A nanobody against a bacterial hexapeptide-repeat transferase

The target was a bacterial transferase of the hexapeptide-repeat family, possibly a single domain of the full protein.

Target sequence: MHLSTGPEGRLVLGERVFLNSGVVVSAQRSIEIGDDCKIGDMTALYDSNFHQIEEGAEVGVAPVRLGRNVWLGRGVVVLPGVTIGDHSVVGAGSVVTAAIPPGVLAAGNPARVLRPLRCSEAFRRR

Starting nanobody (VHH): QVQLVESGGGLVQAGGSLRLSCAASGFTISSHDLYWYRQAPGKEREWVAAISKKGDNTEYADSVKGRFTISRDNAKNTVYLQMNSLKPEDTAVYYCYVVAEREYWGQGTQVTVSA

This is the structural model for those sequences.
């Protein structure tokens, strides 16, 4: 895994966060990962596009936030500005371009909500 | 300040229909995906439906698919849930939900479906 911050970047990991092999977290502004999250291997979280998309554009930078007890499958990409709500699961190989609400299974490129999950507030994945 | 206010709930007989509205203020919904959740007595809050910011993608929980339709009217800054063929198990408080700078929930509107 590779964890990095830019000069003004902030990376906050909660309690009992699991980061599998090959995970990349790159915080140029702010990335927060809540308690009990499990991040599958080769998954990447970026809060910056690093480069202008076109002449005259600013570099896109916006915070990334994972709630509590979030599970990201293998090879997920989380783009700048994304919030993933508590207890949600993102299927392997997904590209998350917009917020994922709490308590759902989401997947795809771009990721979409597929179904609700049965999660009490006290539920934590093993 | 951001607010979401649901309305349109009430008592309806099984097989009937209701249309819920969620009026947003403090932000424009045109830039955001919007969601409906519900919470039945004694149960956890569960996701029901989603609509993309452009309105070109909708998703539904299996329990409501084919009966409920989510829609948006960006000019009125409002999201709707058309609920048809209502069943007693649809009885719940219905909430709308958005992530703007942070997550926001409405206060909820009660839907009661009698046999």
């Amino acid at each position: 895994m590779h964890l990095s911050t830019g000069p003004e970047g902030r990376l906050v990991l909660g309690e009992r966060v699991f980061l599998n092999s090959g995970v990349v977290v790159s915080a140029q502004r702010s990335i927060e990962i809540g308690d009990d999250c499990k991040i599958g291997d080769m998954t990447a979280l970026y809060d910056s596009n690093f480069h202008q998309i076109e002449e005259g554009a600013e570099v896109g930078v916006a915070p990334v936030r994972l709630g509590r007890n979030v599970w990201l499958g293998r090879g997920v990409v989380v783009l700048p500005g994304v919030t993933i709500g508590d207890h949600s699961v993102v299927g392997a190989g997904s590209v998350v371009t917009a917020a994922i609400p709490p308590g759902v299974l989401a997947a795809g490129n771009p990721a979409r909500v597929l179904r609700p999950l049965r999660c009490s507030e006290a539920f934590r994945r093993r | 300040q951001v607010q979401l206010v649901e309305s349109g709930g009430g008592l309806v007989q099984a097989g009937g229909s209701l249309r819920l509205s969620c009026a947003a203020s403090g932000f424009t919904i045109s830039s955001h995906d919007l969601y409906w959740y519900r919470q039945a007595p004694g149960k956890e809050r569960e996701w029901v439906a989603a609509i993309s910011k452009k309105g070109d993608n909708t998703e539904y929980a299996d329990s409501v698919k084919g009966r409920f339709t989510i829609s948006r009217d960006n000019a009125k800054n409002t999201v709707y849930l058309q609920m048809n063929s209502l069943k007693p198990e649809d009885t719940a408080v219905y909430y709308c939900y958005v992530v703007a700078e942070r997550e926001y929930w409405g206060q909820g509107t009660q839907v009661t479906v009698s046999a």

The site combined target loops, including A98, A99, P101 and P102, with strand residues V104 and R112 through P116. Numbering runs sequentially along each chain and follows no antibody scheme. All structures and outcomes were computed rather than measured, with each effect judged by comparing predicted interfaces. A script chose the substitutions and applied them to the running best, initially the starting nanobody.

Design 1 combined Y35R in CDR1, E59N in CDR2 and Y97D in CDR3. Y35 had hydrogen-bonded to the target's A99 backbone and rested on P101, Y97 had covered P101 and P102, and E59 had grazed R112 and V113. The design ranked far worse, with no reliable binding pose. Two charges probably made poor replacements for rings lying against nonpolar prolines.

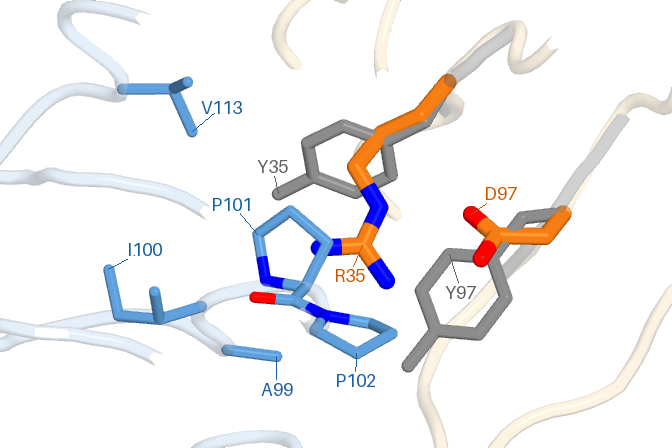
Y35R and Y97D laid onto the earlier pose near target A99, P101 and P102, with old side chains gray, new ones orange and target residues blue. Only one of the repeated predictions is pictured each time, with dashes for its possible hydrogen bonds; the text counts only contacts that most of the models share.

Design 2 carried N57L in CDR2, with V99A and E103V in CDR3. N57 had leaned on target R112 and V99 on target T83 and A99, while E103 had no steady partner. The set was predicted to diminish binding sharply, and the nanobody could not be placed with confidence. Alanine may have left too little side chain to reach the target loops.

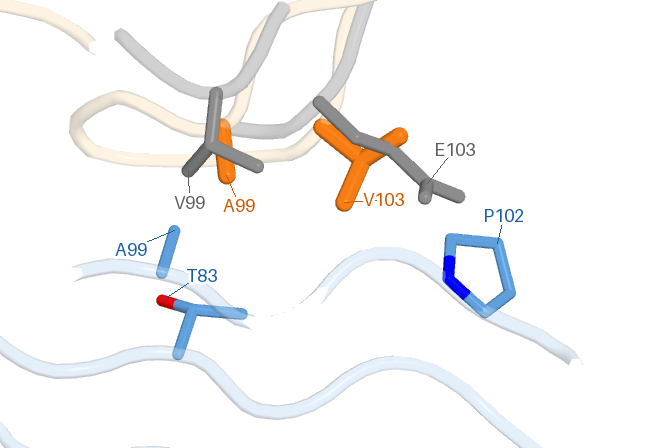
V99A and E103V beside target T83, A99 and P102.

Design 3 paired D33S in CDR1 with V99I. D33 had only brushed target A98, and V99 had sat against target T83 and A99. It ranked far worse and gave no dependable pose. Isoleucine's extra carbon may have crowded the loops, but the lost aspartate could equally have mattered.

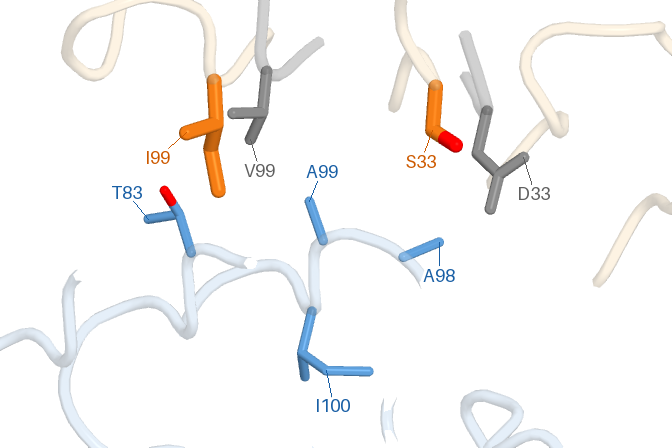
V99I and D33S near target T83, A98 and A99.

Design 4 made Y35H and, in CDR3, E101G. Y35 had touched target P101 and bonded to the A99 backbone, whereas the binder's E101 had no lasting contact. The pair ranked far better and became the running best. H35 stayed against P101 without the hydrogen bond, and G101 found no partner. The contacts did not explain the gain. A smaller ring may have fitted more easily, or glycine may have relaxed CDR3.

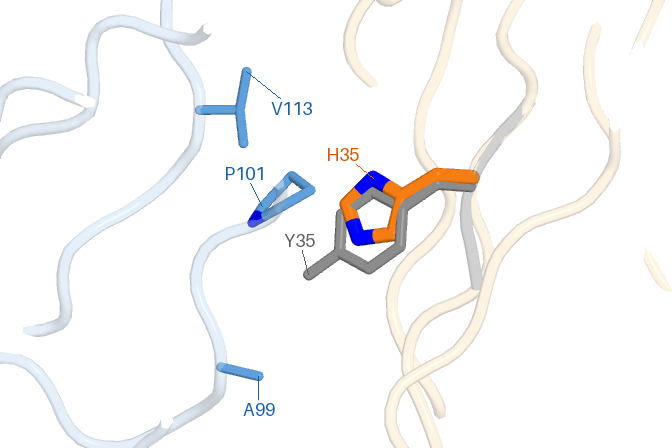
Y35H beside target A99, P101 and V113.

Design 5 tried H35V and Y97I, replacing one ring that lay on target P101 and another that spanned P101 and P102. Predicted binding fell steeply, and no trustworthy pose emerged. Both new side chains were nonpolar but branched close to the backbone, a shape that may have suited the prolines poorly.

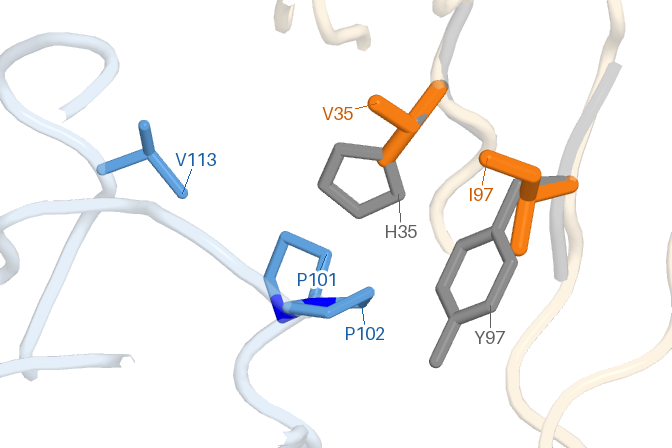
H35V and Y97I overlaid on the earlier pose near target P101 and P102.

Design 6 changed two CDR1 residues through D33Y and H35Q. D33 had skimmed target A98, and H35 had rested on P101. The result ranked far worse, with the nanobody's position uncertain. Glutamine kept some of histidine's polarity but not its flat ring, and tyrosine added considerable bulk. Either could have been responsible.

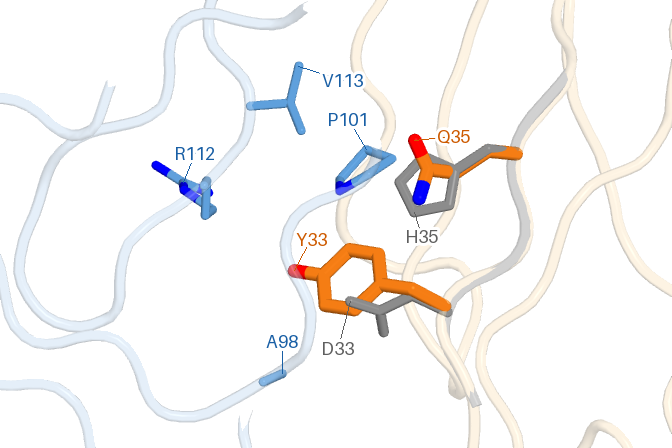
D33Y and H35Q overlaid on the earlier pose near target A98 and P101.

Design 7 introduced E59D and Y97S. E59 had lightly touched target R112 and V113, and Y97 had lain across P101 and P102. These substitutions were predicted to diminish binding greatly and yielded no convincing pose. A small, polar serine probably left the prolines uncovered, though the shorter acid at 59 may also have contributed.

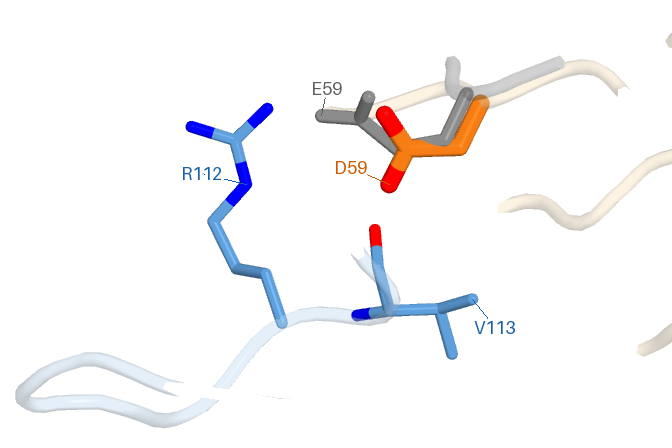
E59D beside target R112 and V113.

Design 8 applied H35I and Y97Q to two residues that shared target P101, with Y97 also reaching P102. It ranked far worse, and the complex had no well-defined arrangement. Removing both rings and bringing a polar amide to the prolines plausibly spoiled the packing.

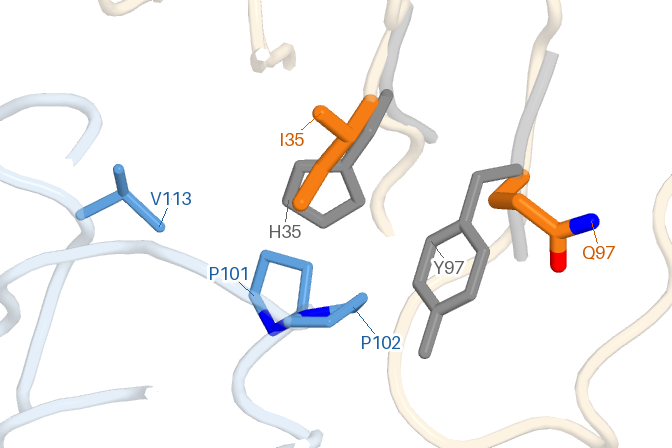
H35I and Y97Q overlaid on the earlier pose near target P101 and P102.

Design 9 placed Y97F and E103H in CDR3. Y97 had contacted both target prolines, P101 and P102, while E103 had no consistent contact. Its ranking was far worse, without a reliable pose. Phenylalanine removed only a hydroxyl, which might point to the loss of the glutamate, but the earlier contacts offered no clear explanation.

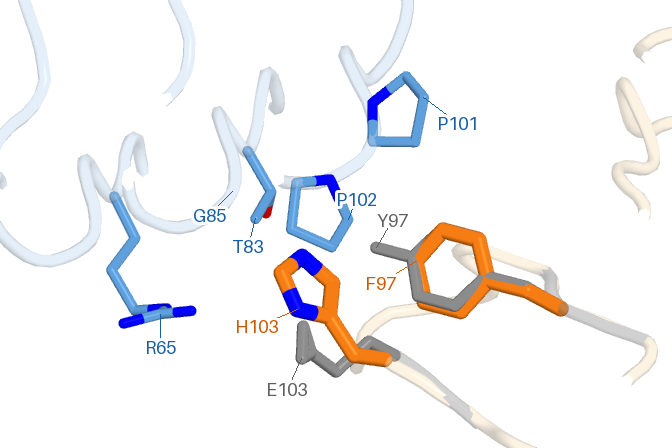
E103H and Y97F overlaid on the earlier pose near target R65, P101 and P102.

Design 10 altered CDR2 with N57Y and E59P. In the running best, N57 had only grazed target R112, and E59 had grazed R112 and V113. The design ranked better, and both substitutions were carried forward. Y57 packed against R112 and hydrogen-bonded to the V113 backbone, while P59 just brushed V113. Tyrosine likely suited this strand because its ring could lie along the arginine while its hydroxyl reached the main chain, although proline's share was not isolated.

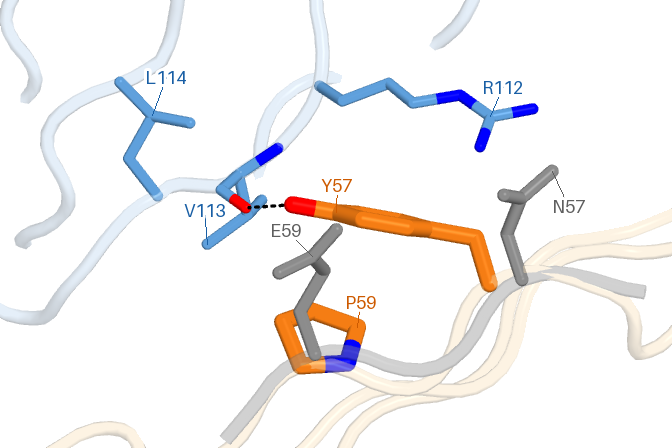
N57Y and E59P along target R112, V113 and L114.

Design 11 combined I29V in CDR1, the reversion P59E, and Y97L. I29 had no steady target contact, P59 had skimmed V113, and Y97 had covered P101 and P102. Together they were predicted to boost binding, making this the running best. V29 still had no partner, E59 now lay against target L114, and L97 touched P101 alone, while the binder's E103 gained contact with P102. The smaller leucine may have preserved nonpolar packing while making room for E103.

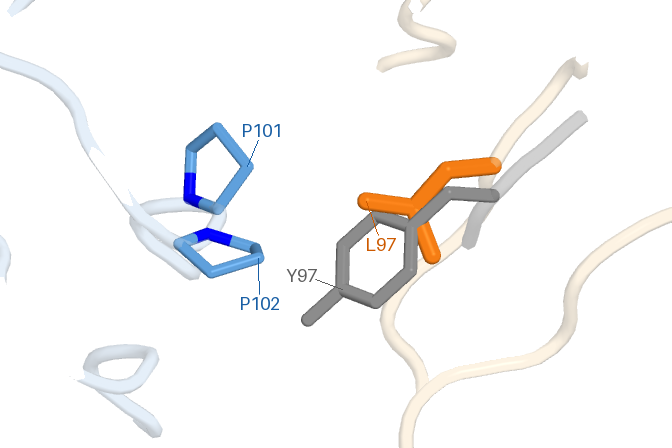
Y97L beside target P101 and P102.

Design 12 tested L97S and V99I in CDR3, where L97 had rested on target P101 and V99 on target A99. This pair ranked far worse and left the pose unresolved. Serine probably gave up useful nonpolar surface, but both new residues had appeared in earlier losses, so the blame could not be divided.

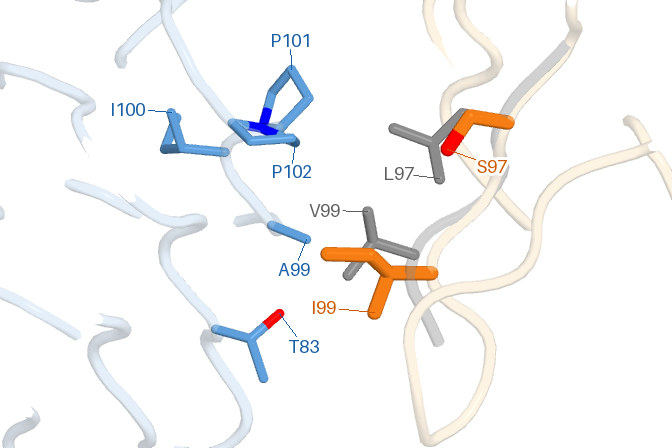
V99I and L97S overlaid on the earlier pose near target A99, P101 and P102.

Design 13 brought together D33S and, in CDR2, D56R. The two aspartates had made only glancing contact, D33 with target A98 and D56 with R112. A large drop in predicted binding followed, with no credible pose. Arginine at 56 may have been repelled by R112, and removing both acids shifted the local charge considerably.

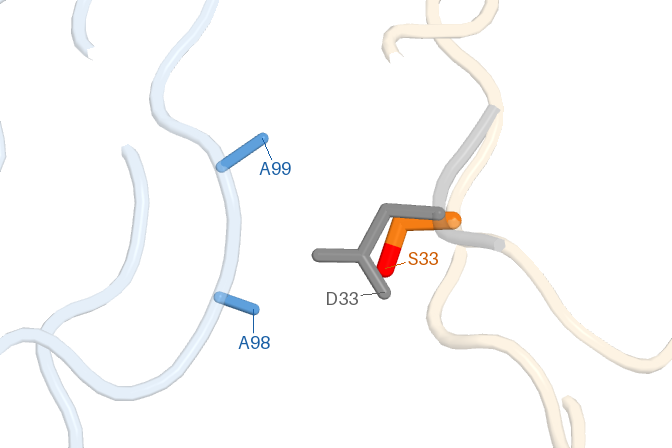
D33S overlaid on the earlier pose near target A98 and A99.

Design 14 made Y57F and V99L. Y57 had packed against target R112 and bonded to the V113 backbone, and V99 had touched target A99. It ranked worse. F57 kept the R112 contact but lost the hydrogen bond, and L99 spread across target A99, I100 and P101. The binder's E44 also came close to the like-charged target E121. The wider leucine contact apparently did not offset the missing bond or that possible repulsion.

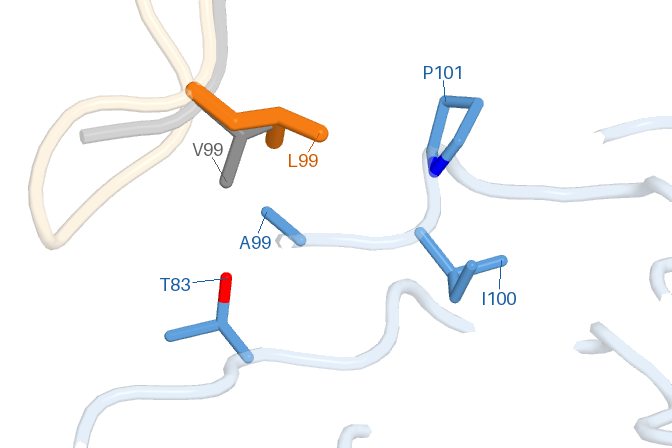
V99L near target A99, I100 and P101.

Design 15 paired H35V with E59F. H35 had sat on target P101, and E59 on L114. The design ranked far worse, and the nanobody adopted a different pose. V35 scarcely reached P102, while F59 lay against target T83, G85, I100, P101 and P102. These many contacts came with a displaced binder, perhaps because phenylalanine competed for the proline patch that histidine had held.

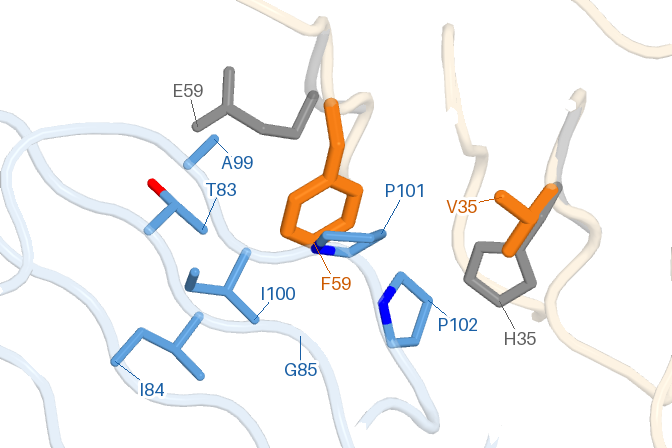
E59F and H35V near target T83, I100, P101 and P102, with the old binder laid onto the new pose.

Design 16 carried D56G and the reversion L97Y. D56 had brushed target R112, and L97 had packed against P101. The change was predicted to diminish binding. G56 had no steady contact, and Y97 again covered both prolines. However, the binder lost Y57's bond to V113, E59's contact with L114 and E103's with P102. The larger ring may have displaced E103, while glycine may have loosened CDR2.

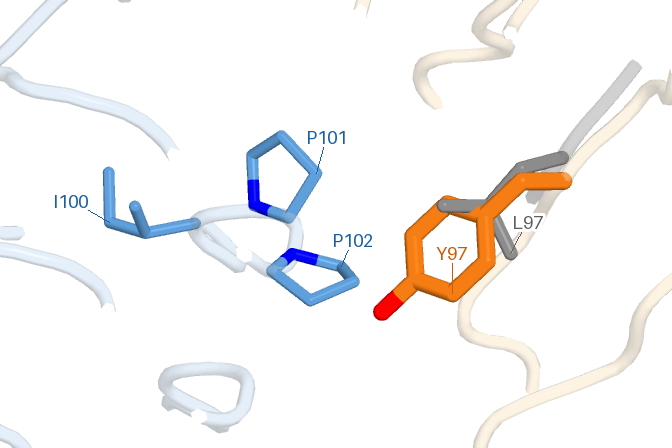
L97Y beside target I100, P101 and P102.

Design 17 shortened two glutamates through E59D and E103N. E59 had lain against target L114, and E103 against P102. The ranking was far worse, and no pose could be trusted. Aspartate preserved the charge at 59, so reach may have mattered there, while asparagine cost position 103 both length and charge.

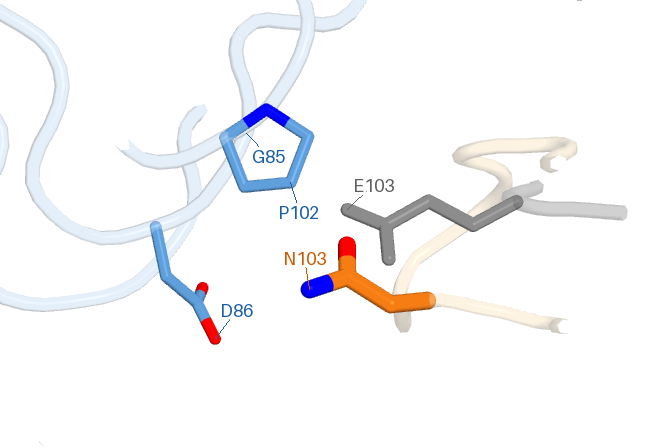
E103N near target G85, D86 and P102.

Design 18 combined D56Y, V99I and E103T. D56 had grazed target R112, V99 had met target A99, and E103 had rested on P102. It ranked far worse. I99 kept the A99 contact, but neither Y56 nor T103 found a steady partner, and E59 lost L114. Threonine was probably too short to reach P102, though the three effects were not separated.

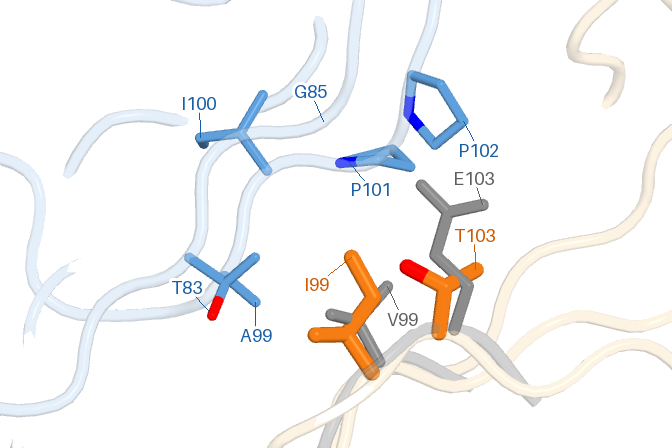
V99I and E103T near target A99, P101 and P102.

Design 11 was the best overall, differing from the start by I29V, Y35H, N57Y, Y97L and E101G. It ranked far better than the starting nanobody, and its interface was predicted with confidence.

Final sequence: QVQLVESGGGLVQAGGSLRLSCAASGFTVSSHDLHWYRQAPGKEREWVAAISKKGDYTEYADSVKGRFTISRDNAKNTVYLQMNSLKPEDTAVYYCLVVAGREYWGQGTQVTVSA

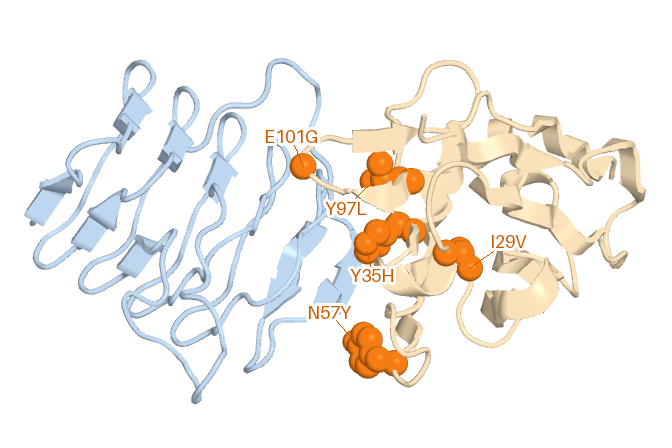
The whole final complex, with the target pale blue, the binder pale orange and side chains that differ from the start as orange spheres.

The predictions favored a binder that enclosed target P101 and P102 with rings and nonpolar carbon. H35 and L97 met P101, E103 and framework W105 met P102, and framework Y37 covered both while bonding to the P102 backbone. Beside them, a compact valine at binder position 99 suited target A99. Along the target strand, the preferred residues were tyrosine at 57, for R112 and the V113 backbone, and glutamate at 59, for L114. Framework W47 lay across target V104, V113, R115 and P116, with A61 on P116 and E44 on S120, although no framework position was varied.

The predictions disfavored designs with a non-ring residue at 35, a charged or polar non-aromatic residue at 97, anything but valine at 99, or a replacement for D33, D56 or E103. Nonpolar character alone was not enough at 97, since designs with isoleucine or phenylalanine also ranked far worse. Every substitution came with at least one other, so these preferences remain inferences about combinations.